The target is a RICIN domain-containing protein from Streptomyces.

Target sequence: WPDNGKSNQHWAFQSTGDGYHTITCVGSGKVLDVAGSSTADGAPVVQSIADGRASQQWQLRPQTGGEFALANRNSGKVLDVKGGSTADGVALIQYRDVGSSNQRWTFQRVTG

Starting nanobody (VHH), numbered sequentially along the chain: DVQLVESGGGLVQPGGSLRLSCAASGRTISDLASGWFRQAPGKAREFVVAIFEDGSTIDAVSLEGRFTISRDNAKNTVYLQINSLRPEDTAVYYCASWDLSGLIRATQSGGSFYWGQGTLVTVSS

Modelled complex:
């Protein structure tokens, strides 16, 4: 399975104790990060070895419909599906929060 | 299944304080994150404050720290302390809980939120 950050990948959240979490990609053991610790809109979200830096920390911001925005500690920008697509293979980026559905995440615990 | 029942709403005067309760059953509240939302008449439901399973909290910045969440694990209950009440705080207040522990999958629907039915707070002089 490709490491592409799409919604059918399995994640694990781990709290840092201040409203932020690391997000581990279970298949790789790496965490979601922003390339080069960038603060730019459109910067790619990548997988990195966990090292505690702010670009690897995400605030889960509850939203009105039971979904979340995921805000990067380093940039303040939210996890975004590039181009607004939900199709398989679409890359993840960070982008300013505009309230669009491609910046909103619903999560379920995986049973089994 | 989690059942959430809010209580403690009512009529209060501006500048007053109120504590809302959210009694949980079906699951132990210490295993969950919990939060409060509110919906003023004619407006969308908005986030107020949350407490995560490790005890850390986040709040909506626009509420100026007047809203404090806590929980009492022995009573399986989450609280919202509202201070310095203003007329614009008039709303139905909803308790919610969710569980993002373990293996998680992003979905388009059917998220992990459990909702109470709400309790009305009216702030008037």
């Amino acid at each position: 399975w490709p490491d592409n950050g799409k919604s059918n990948q399995h994640w694990a959240f781990q709290s840092t104790g201040d409203g932020y979490h690391t997000i581990t990609c279970v298949g790789s053991g790496k965490v979601l990060d922003v390339a080069g610790s960038s603060t730019a809109d459109g910067a790619p979200v990548v997988q990195s070895i966990a090292d505690g830096r702010a670009s690897q920390q995400w605030q889960l911001r509850p939203q009105t419909g039971g979904e979340f925005a995921l805000a990067n500690r380093n940039s303040g920008k939210v996890l975004d599906v590039k181009g607004g697509s939900t199709a398989d293979g679409v890359a993840l980026i960070q982008y300013r929060d505009v309230g669009s559905s491609n910046q909103r995440w619903t999560f379920q615990r995986v049973t089994g | 299944d989690v059942q959430l029942v809010e209580s403690g709403g009512g009529l209060v005067q501006p500048g007053g304080s109120l504590r809302l309760s959210c009694a949980a059953s079906g699951r132990t509240i210490s295993d969950l994150a919990s939060g409060w939302f509110r919906q003023a008449p004619g407006k969308a439901r908005e986030f107020v404050v949350a407490i995560f399973e490790d005890g850390s909290t986040i709040d909506a910045v626009s509420l100026e720290g007047r809203f404090t969440i806590s929980r009492d694990n022995a009573k399986n209950t989450v609280y919202l302390q509202i201070n310095s009440l203003r007329p614009e705080d008039t709303a139905v207040y909803y308790c919610a809980s969710w569980d993002l522990s373990g293996l998680i999958r992003a979905t388009q629907s059917g998220g992990s939120f459990y909702w109470g039915q709400g309790t009305l707070v009216t702030v008037s002089s």

Every statement about binding rests on computed assessments of predicted structures, with nothing measured.

## Round 1

Leu100Pro, Leu103Trp and Ser109Trp alter the binder's CDR3. Leu100 rests against target Phe13, Phe68 and Phe107, Leu103 meets target His10, Val26 and Val110, and Ser109 makes little contact.

The calculation strongly disfavors the variant and cannot place it reliably. Proline may distort the loop, or the tryptophans may not fit. The starting design remains the current lead.

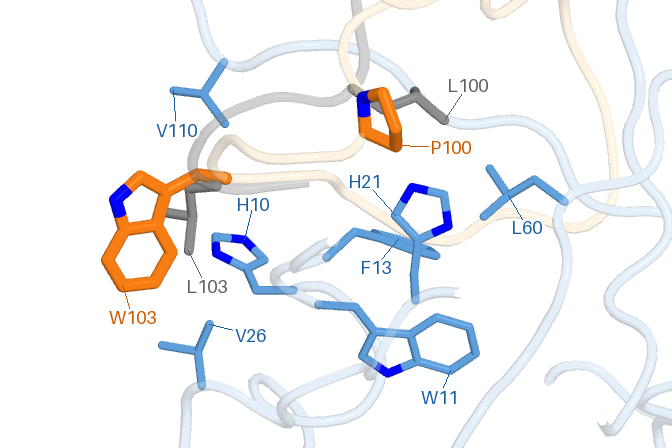
Leu103Trp and Leu100Pro (old side chains gray, new orange) with target His10, Phe13 and Val110 (blue). The close-ups each come from a single predicted structure, whose polar contacts are dashed; the discussion ignores those that don't recur across predictions.

## Round 2

Ala106Ile enlarges a CDR3 residue that touches only target Phe107.

This design is predicted to bind more tightly and becomes the current lead. Isoleucine reaches target Trp11, Phe13 and Trp105 as well, and probably fills an aromatic hollow too large for alanine's methyl group.

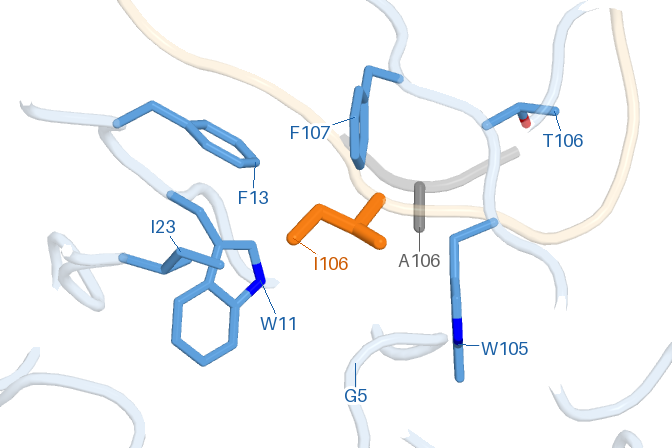
Ala106Ile with target Trp11, Phe13, Trp105 and Phe107.

## Round 3

Ile104Thr, Ile106His and Phe113Glu make CDR3 more polar. Both isoleucines contact target Phe13 and Phe107, while Phe113 covers target Pro62, Gly66 and Phe68.

A large predicted loss follows. Thr104 and Glu113 only graze the surface, and His106 keeps just target Phe107. Lost hydrophobic packing is the likely cause.

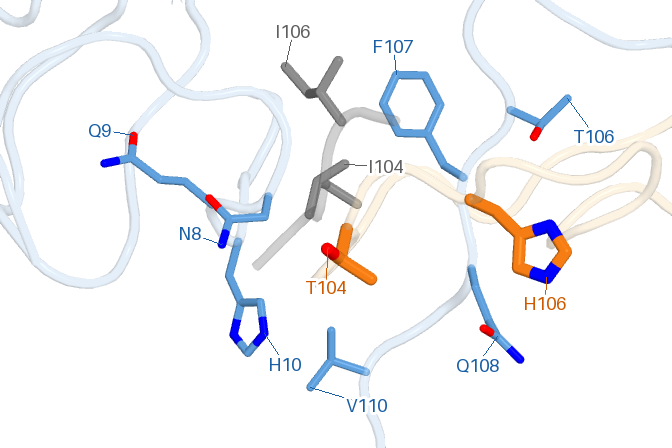
Ile106His and Ile104Thr near target His10 and Phe107, with the old binder overlaid on the new pose.

## Round 4

CDR3 receives Leu100Arg, Ile104Gln and Gly111Asn. Leu100 now lies against target Leu60 and Phe107, Ile104 against target Phe13 and Phe107, and Gly111 loosely beside target Gly66.

The variant is predicted to bind far more weakly, and no dependable complex emerges. Burying charged or polar groups in this nonpolar patch may be costly.

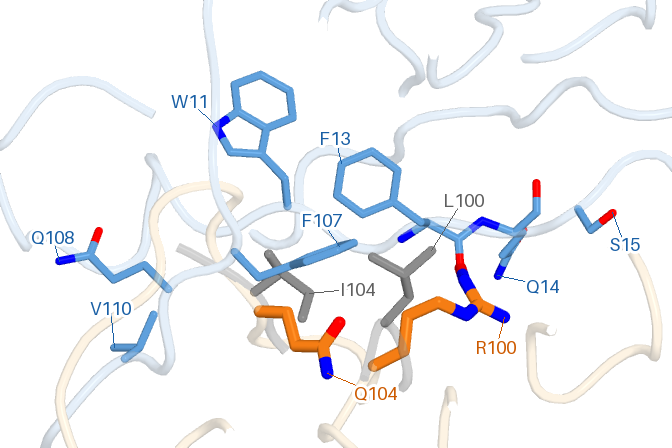
Ile104Gln and Leu100Arg with target Trp11, Phe13 and Phe107.

## Round 5

Phe52Trp in CDR2 joins Leu100Glu and Ile106Val. Phe52 contacts target His21 and Leu60, while Leu100 and Ile106 share target Phe107.

The combination is predicted to be highly deleterious, with an uncertain binding mode. A carboxylate in place of leucine is a plausible cause, though the mutations cannot be separated.

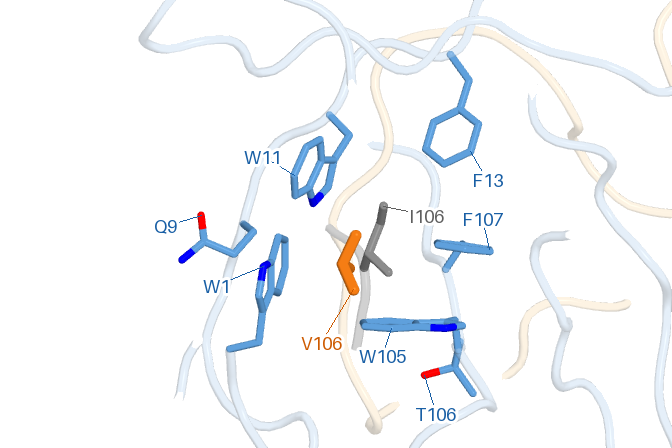
Ile106Val with target Trp11, Phe13 and Trp105.

## Round 6

Asp54Leu in CDR2 accompanies Gln108Val and Ser109Thr in CDR3. All replace hydrogen-bonding residues: Asp54 bonds to target Ser15, Ser109 to target Thr106, and binder Gln108 to target Lys6 and the target backbone at Ser101, Asn102 and Arg104.

The calculation disfavors the set. Val108 has no stable partner, and Leu54 and Thr109 make only glancing contact. Hydrocarbon side chains at 54 and 108 cannot replace those bonds, which probably contributes.

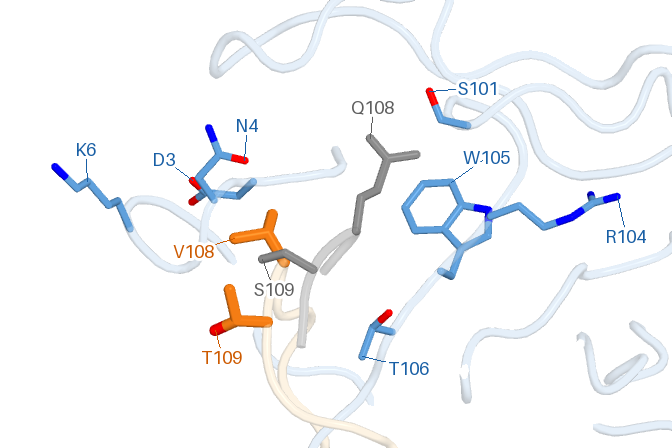
Gln108Val and Ser109Thr with target Lys6, Ser101 and Thr106.

## Round 7

Ser56Lys changes a CDR2 residue that skims target Ser15 and the Gly17 to Gly19 loop.

Weaker binding is predicted. Lysine lies against target Gly17 and Asp18 without forming a salt bridge, and framework Phe37 loses target Thr64. These contacts do not clearly explain the result.

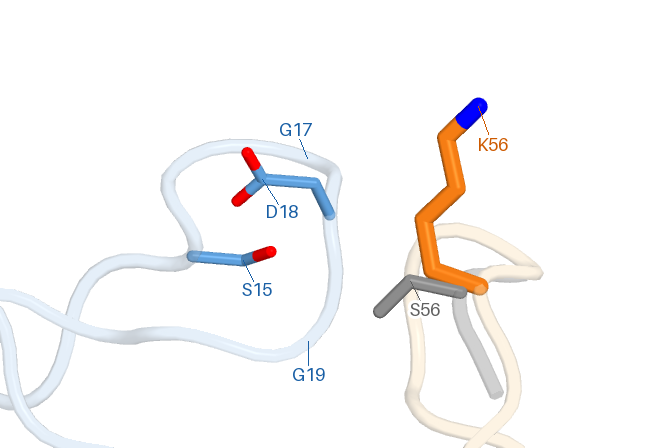
Ser56Lys with target Gly17, Asp18 and Gly19.

## Round 8

Trp98Tyr, Leu103Lys and Gln108Trp all fall in CDR3. Trp98 covers target Pro62 and Phe68, Leu103 pairs with target Val110, and binder Gln108 holds its hydrogen-bond network.

The outcome is a predicted loss. Tyr98 gives up target Pro62, Lys103 keeps the backbone pairing, and Trp108 trades hydrogen bonds for packing against target Val81, Thr86 and Trp105. The added bulk apparently does not compensate.

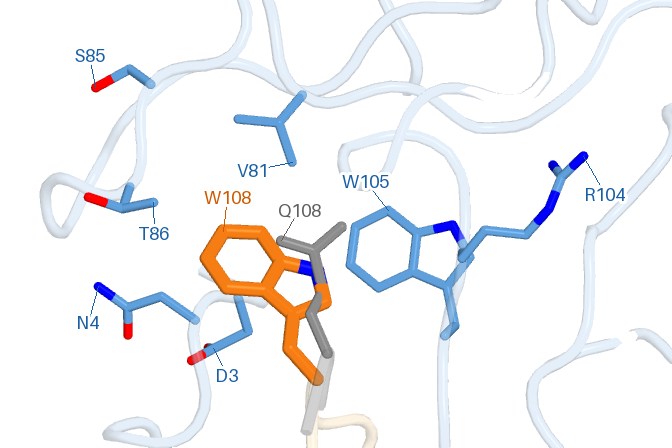
Gln108Trp with target Val81, Thr86 and Trp105.

## Round 9

Ser101Glu, Gln108Met and Ser112Leu replace polar CDR3 residues. Alongside the network of binder Gln108, binder Ser101 hydrogen-bonds to target Arg109, and Ser112 to the target backbone at Gly66 and Phe107.

Predicted binding falls sharply, and the model finds no trustworthy arrangement. Larger side chains may crowd the serine sites, and neither methionine nor leucine can donate a side-chain hydrogen bond.

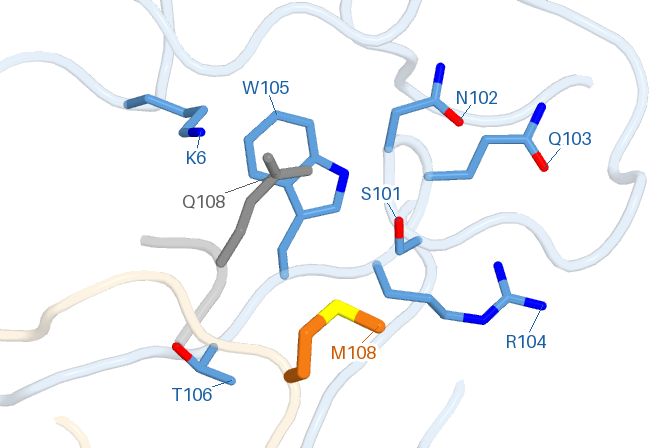
Gln108Met, overlaid on the earlier design's pose, with target Lys6, Ser101 and Trp105.

## Round 10

Asp99Thr, Ser101Tyr and Ile106Val come together in CDR3. Asp99 forms a salt bridge with target Arg109, binder Ser101 bonds to the same arginine, and Ile106 occupies the aromatic hollow.

The trio is heavily disfavored by the calculation and has no reliable pose. Removing both of these arginine partners could be responsible, as could shortening residue 106.

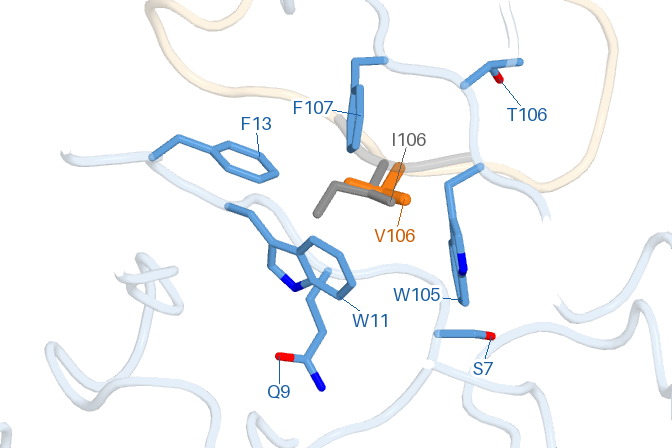
Ile106Val with target Trp11, Trp105 and Phe107.

## Round 11

Phe52Tyr, Asp54Thr and Gly111Ser each introduce a hydroxyl. Phe52 sits against target His21 and Leu60, Asp54 bonds to target Ser15, and Gly111 is barely engaged.

The set is predicted to be neutral and is not kept. Tyr52 bonds to the backbone of target Leu60 and Ser111 to target Gln108, while Thr54 loses the Ser15 bond. Gains and losses may cancel.

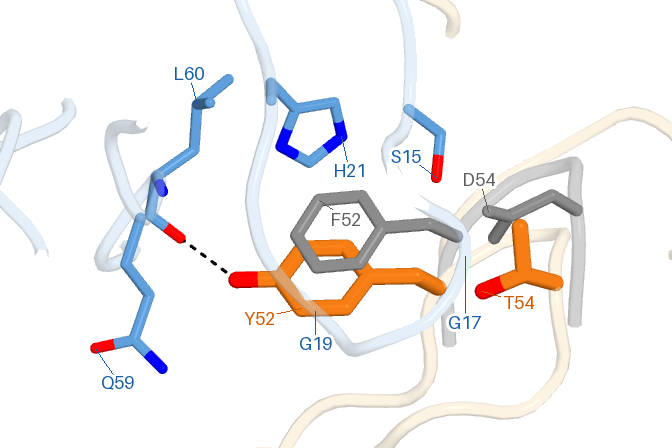
Phe52Tyr and Asp54Thr with target Ser15, His21 and Leu60.

## Round 12

Ile104Tyr, Arg105Phe and Ser109Gly modify CDR3 residues whose backbones bond to target Trp11, Gln108 and Thr106, respectively. Ile104 also contacts target Phe13 and Phe107 through Arg109, and Arg105 touches target Val110.

The calculation favors this variant, which becomes the current lead. The backbone bonds persist, Tyr104 adds a hydrogen bond to target Arg109, and Phe105 spreads over target Asn8, His10, Gln108 and Val110. The rings probably cover more surface from the same backbone footing, although no mutation is isolated.

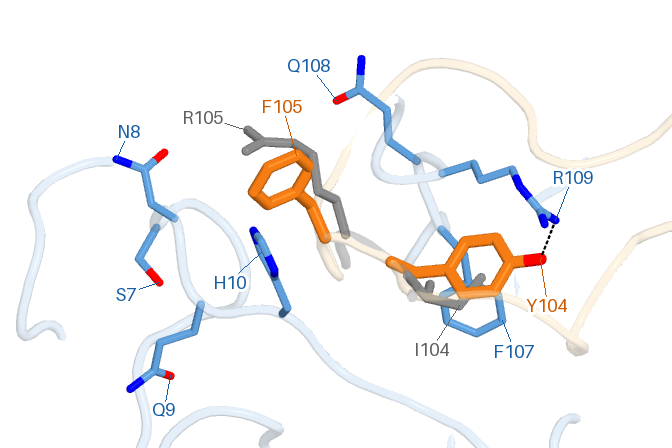
Ile104Tyr and Arg105Phe with target Asn8, His10, Phe107 and Arg109.

## Round 13

Leu103Glu puts a charge where CDR3 touches target Ala12, Val26 and Val110.

Predicted binding is essentially unchanged, so the current lead stays. Glutamate keeps both valine contacts and the backbone bond to target Val110, suggesting that this position works largely through its main chain.

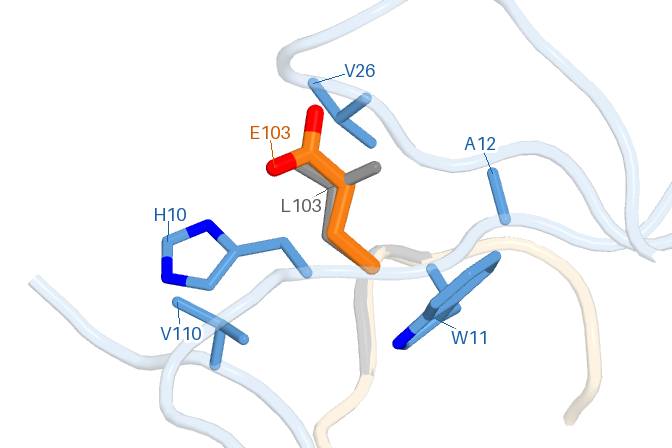
Leu103Glu with target Ala12, Val26 and Val110.

## Round 14

Leu103Glu returns with Ile58Leu and Phe105Tyr. Ile58, in CDR2, touches target Pro62, Leu103 meets the two target valines, and Phe105 covers target Asn8 and His10.

The result is a predicted gain, and all three enter the current lead. Leu58 shifts to target Arg61, Glu103 and Tyr105 keep most earlier contacts, and framework Arg45 regains target Thr64. Since Leu103Glu alone is neutral, the benefit probably involves the other mutations, but the contacts do not say how.

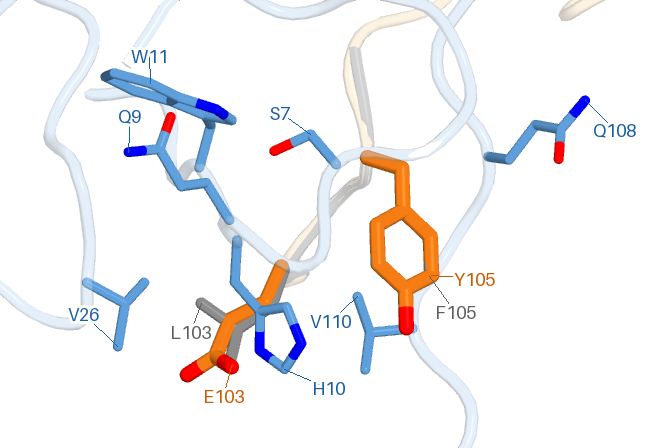
Phe105Tyr and Leu103Glu with target His10, Val26 and Val110.

## Round 15

Asp54Glu, Tyr105Gln and Phe113Tyr span CDR2 and CDR3. Asp54 bonds to target Ser15 and Gly17, Tyr105 covers target Asn8, His10 and Val110, and Phe113 meets target Pro62, Gly66 and Phe68.

This variant is predicted to bind much more weakly. Gln105 retains only its backbone bond. Glu54 and Tyr113 find new bonds to the target backbone but lose target Ser15 and Pro62, respectively. Reduced ring packing may outweigh the new polar contacts.

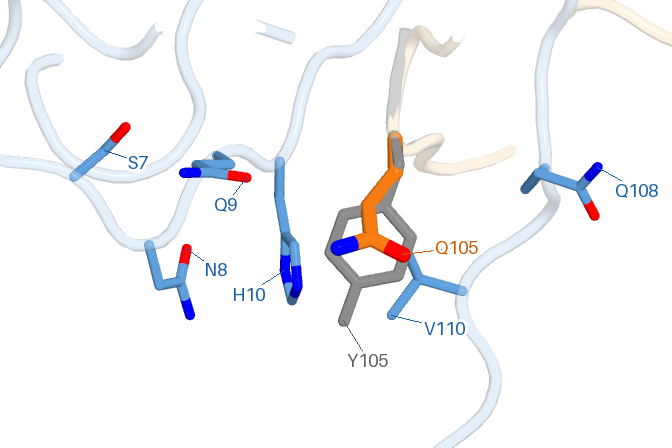
Tyr105Gln with target Asn8, His10 and Val110.

## Round 16

Asp99Trp replaces the CDR3 salt-bridge partner of target Arg109.

On its own, the mutation is predicted to be strongly deleterious. Tryptophan lies against the arginine but cannot balance its charge, and some CDR2 contacts disappear. The ion pair likely matters, though added bulk may also contribute.

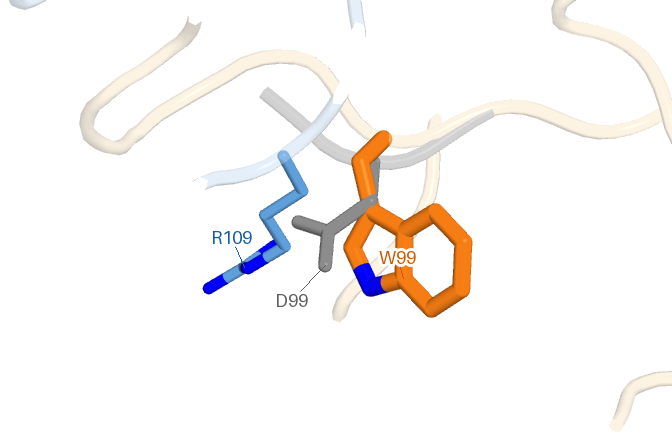
Asp99Trp with target Arg109.

## Round 17

Glu53Leu in CDR2 is combined with Gly102Glu and Thr107Arg in CDR3. Glu53 hydrogen-bonds to target His21, Gly102 makes scant contact, and Thr107 pairs with the backbone of target Thr106.

The predicted loss is large, even though Glu102 forms a salt bridge with target Arg109 and Arg107 bonds to target Gly5 and Ser7. Leu53 disengages and Tyr104 loses its bond to target Arg109, so the new contacts may come at the expense of better ones.

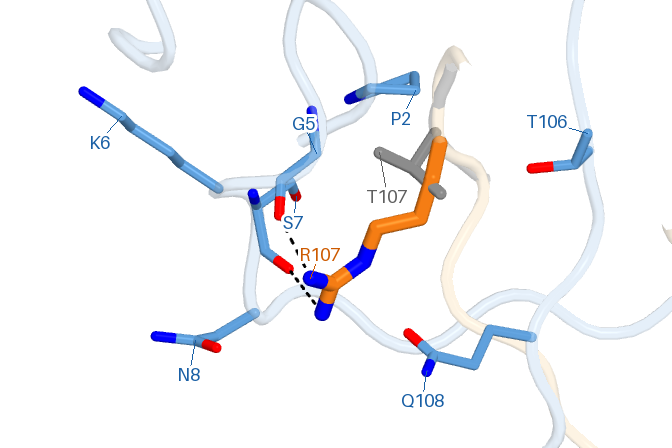
Thr107Arg with target Gly5, Ser7 and Thr106.

## The final design

The round 14 design is the best overall and is predicted to bind far more tightly than the start, with a confidently modelled interface. It carries Ile58Leu, Leu103Glu, Ile104Tyr, Arg105Tyr, Ala106Ile and Ser109Gly.

Final sequence: DVQLVESGGGLVQPGGSLRLSCAASGRTISDLASGWFRQAPGKAREFVVAIFEDGSTLDAVSLEGRFTISRDNAKNTVYLQINSLRPEDTAVYYCASWDLSGEYYITQGGGSFYWGQGTLVTVSS

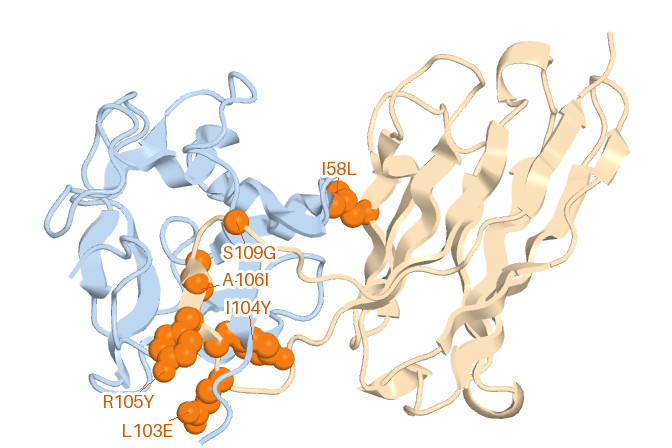
The final complex, with the target pale blue, the binder pale orange and side chains that differ from the start as orange spheres.

## What the predictions favor

The predictions favor a CDR3 whose backbone pairs with target Trp11, Thr106, Gln108 and Val110. Single mutations support isoleucine at binder position 106, among the target's aromatic rings, and aspartate at 99, opposite target Arg109.

Combined mutations point less directly to aromatic rings at binder positions 104 and 105, leucine at 100, and Trp98 and Phe113 over target Pro62 and Phe68. They also suggest keeping the hydrogen bonds of binder Glu53, Asp54, Gln108 and Ser112. Position 103 accepts either leucine or glutamate.

The calculation disfavors lysine at binder position 56, and variants that put charged or small polar groups on the hydrophobic patches or swap polar anchors for nonpolar side chains.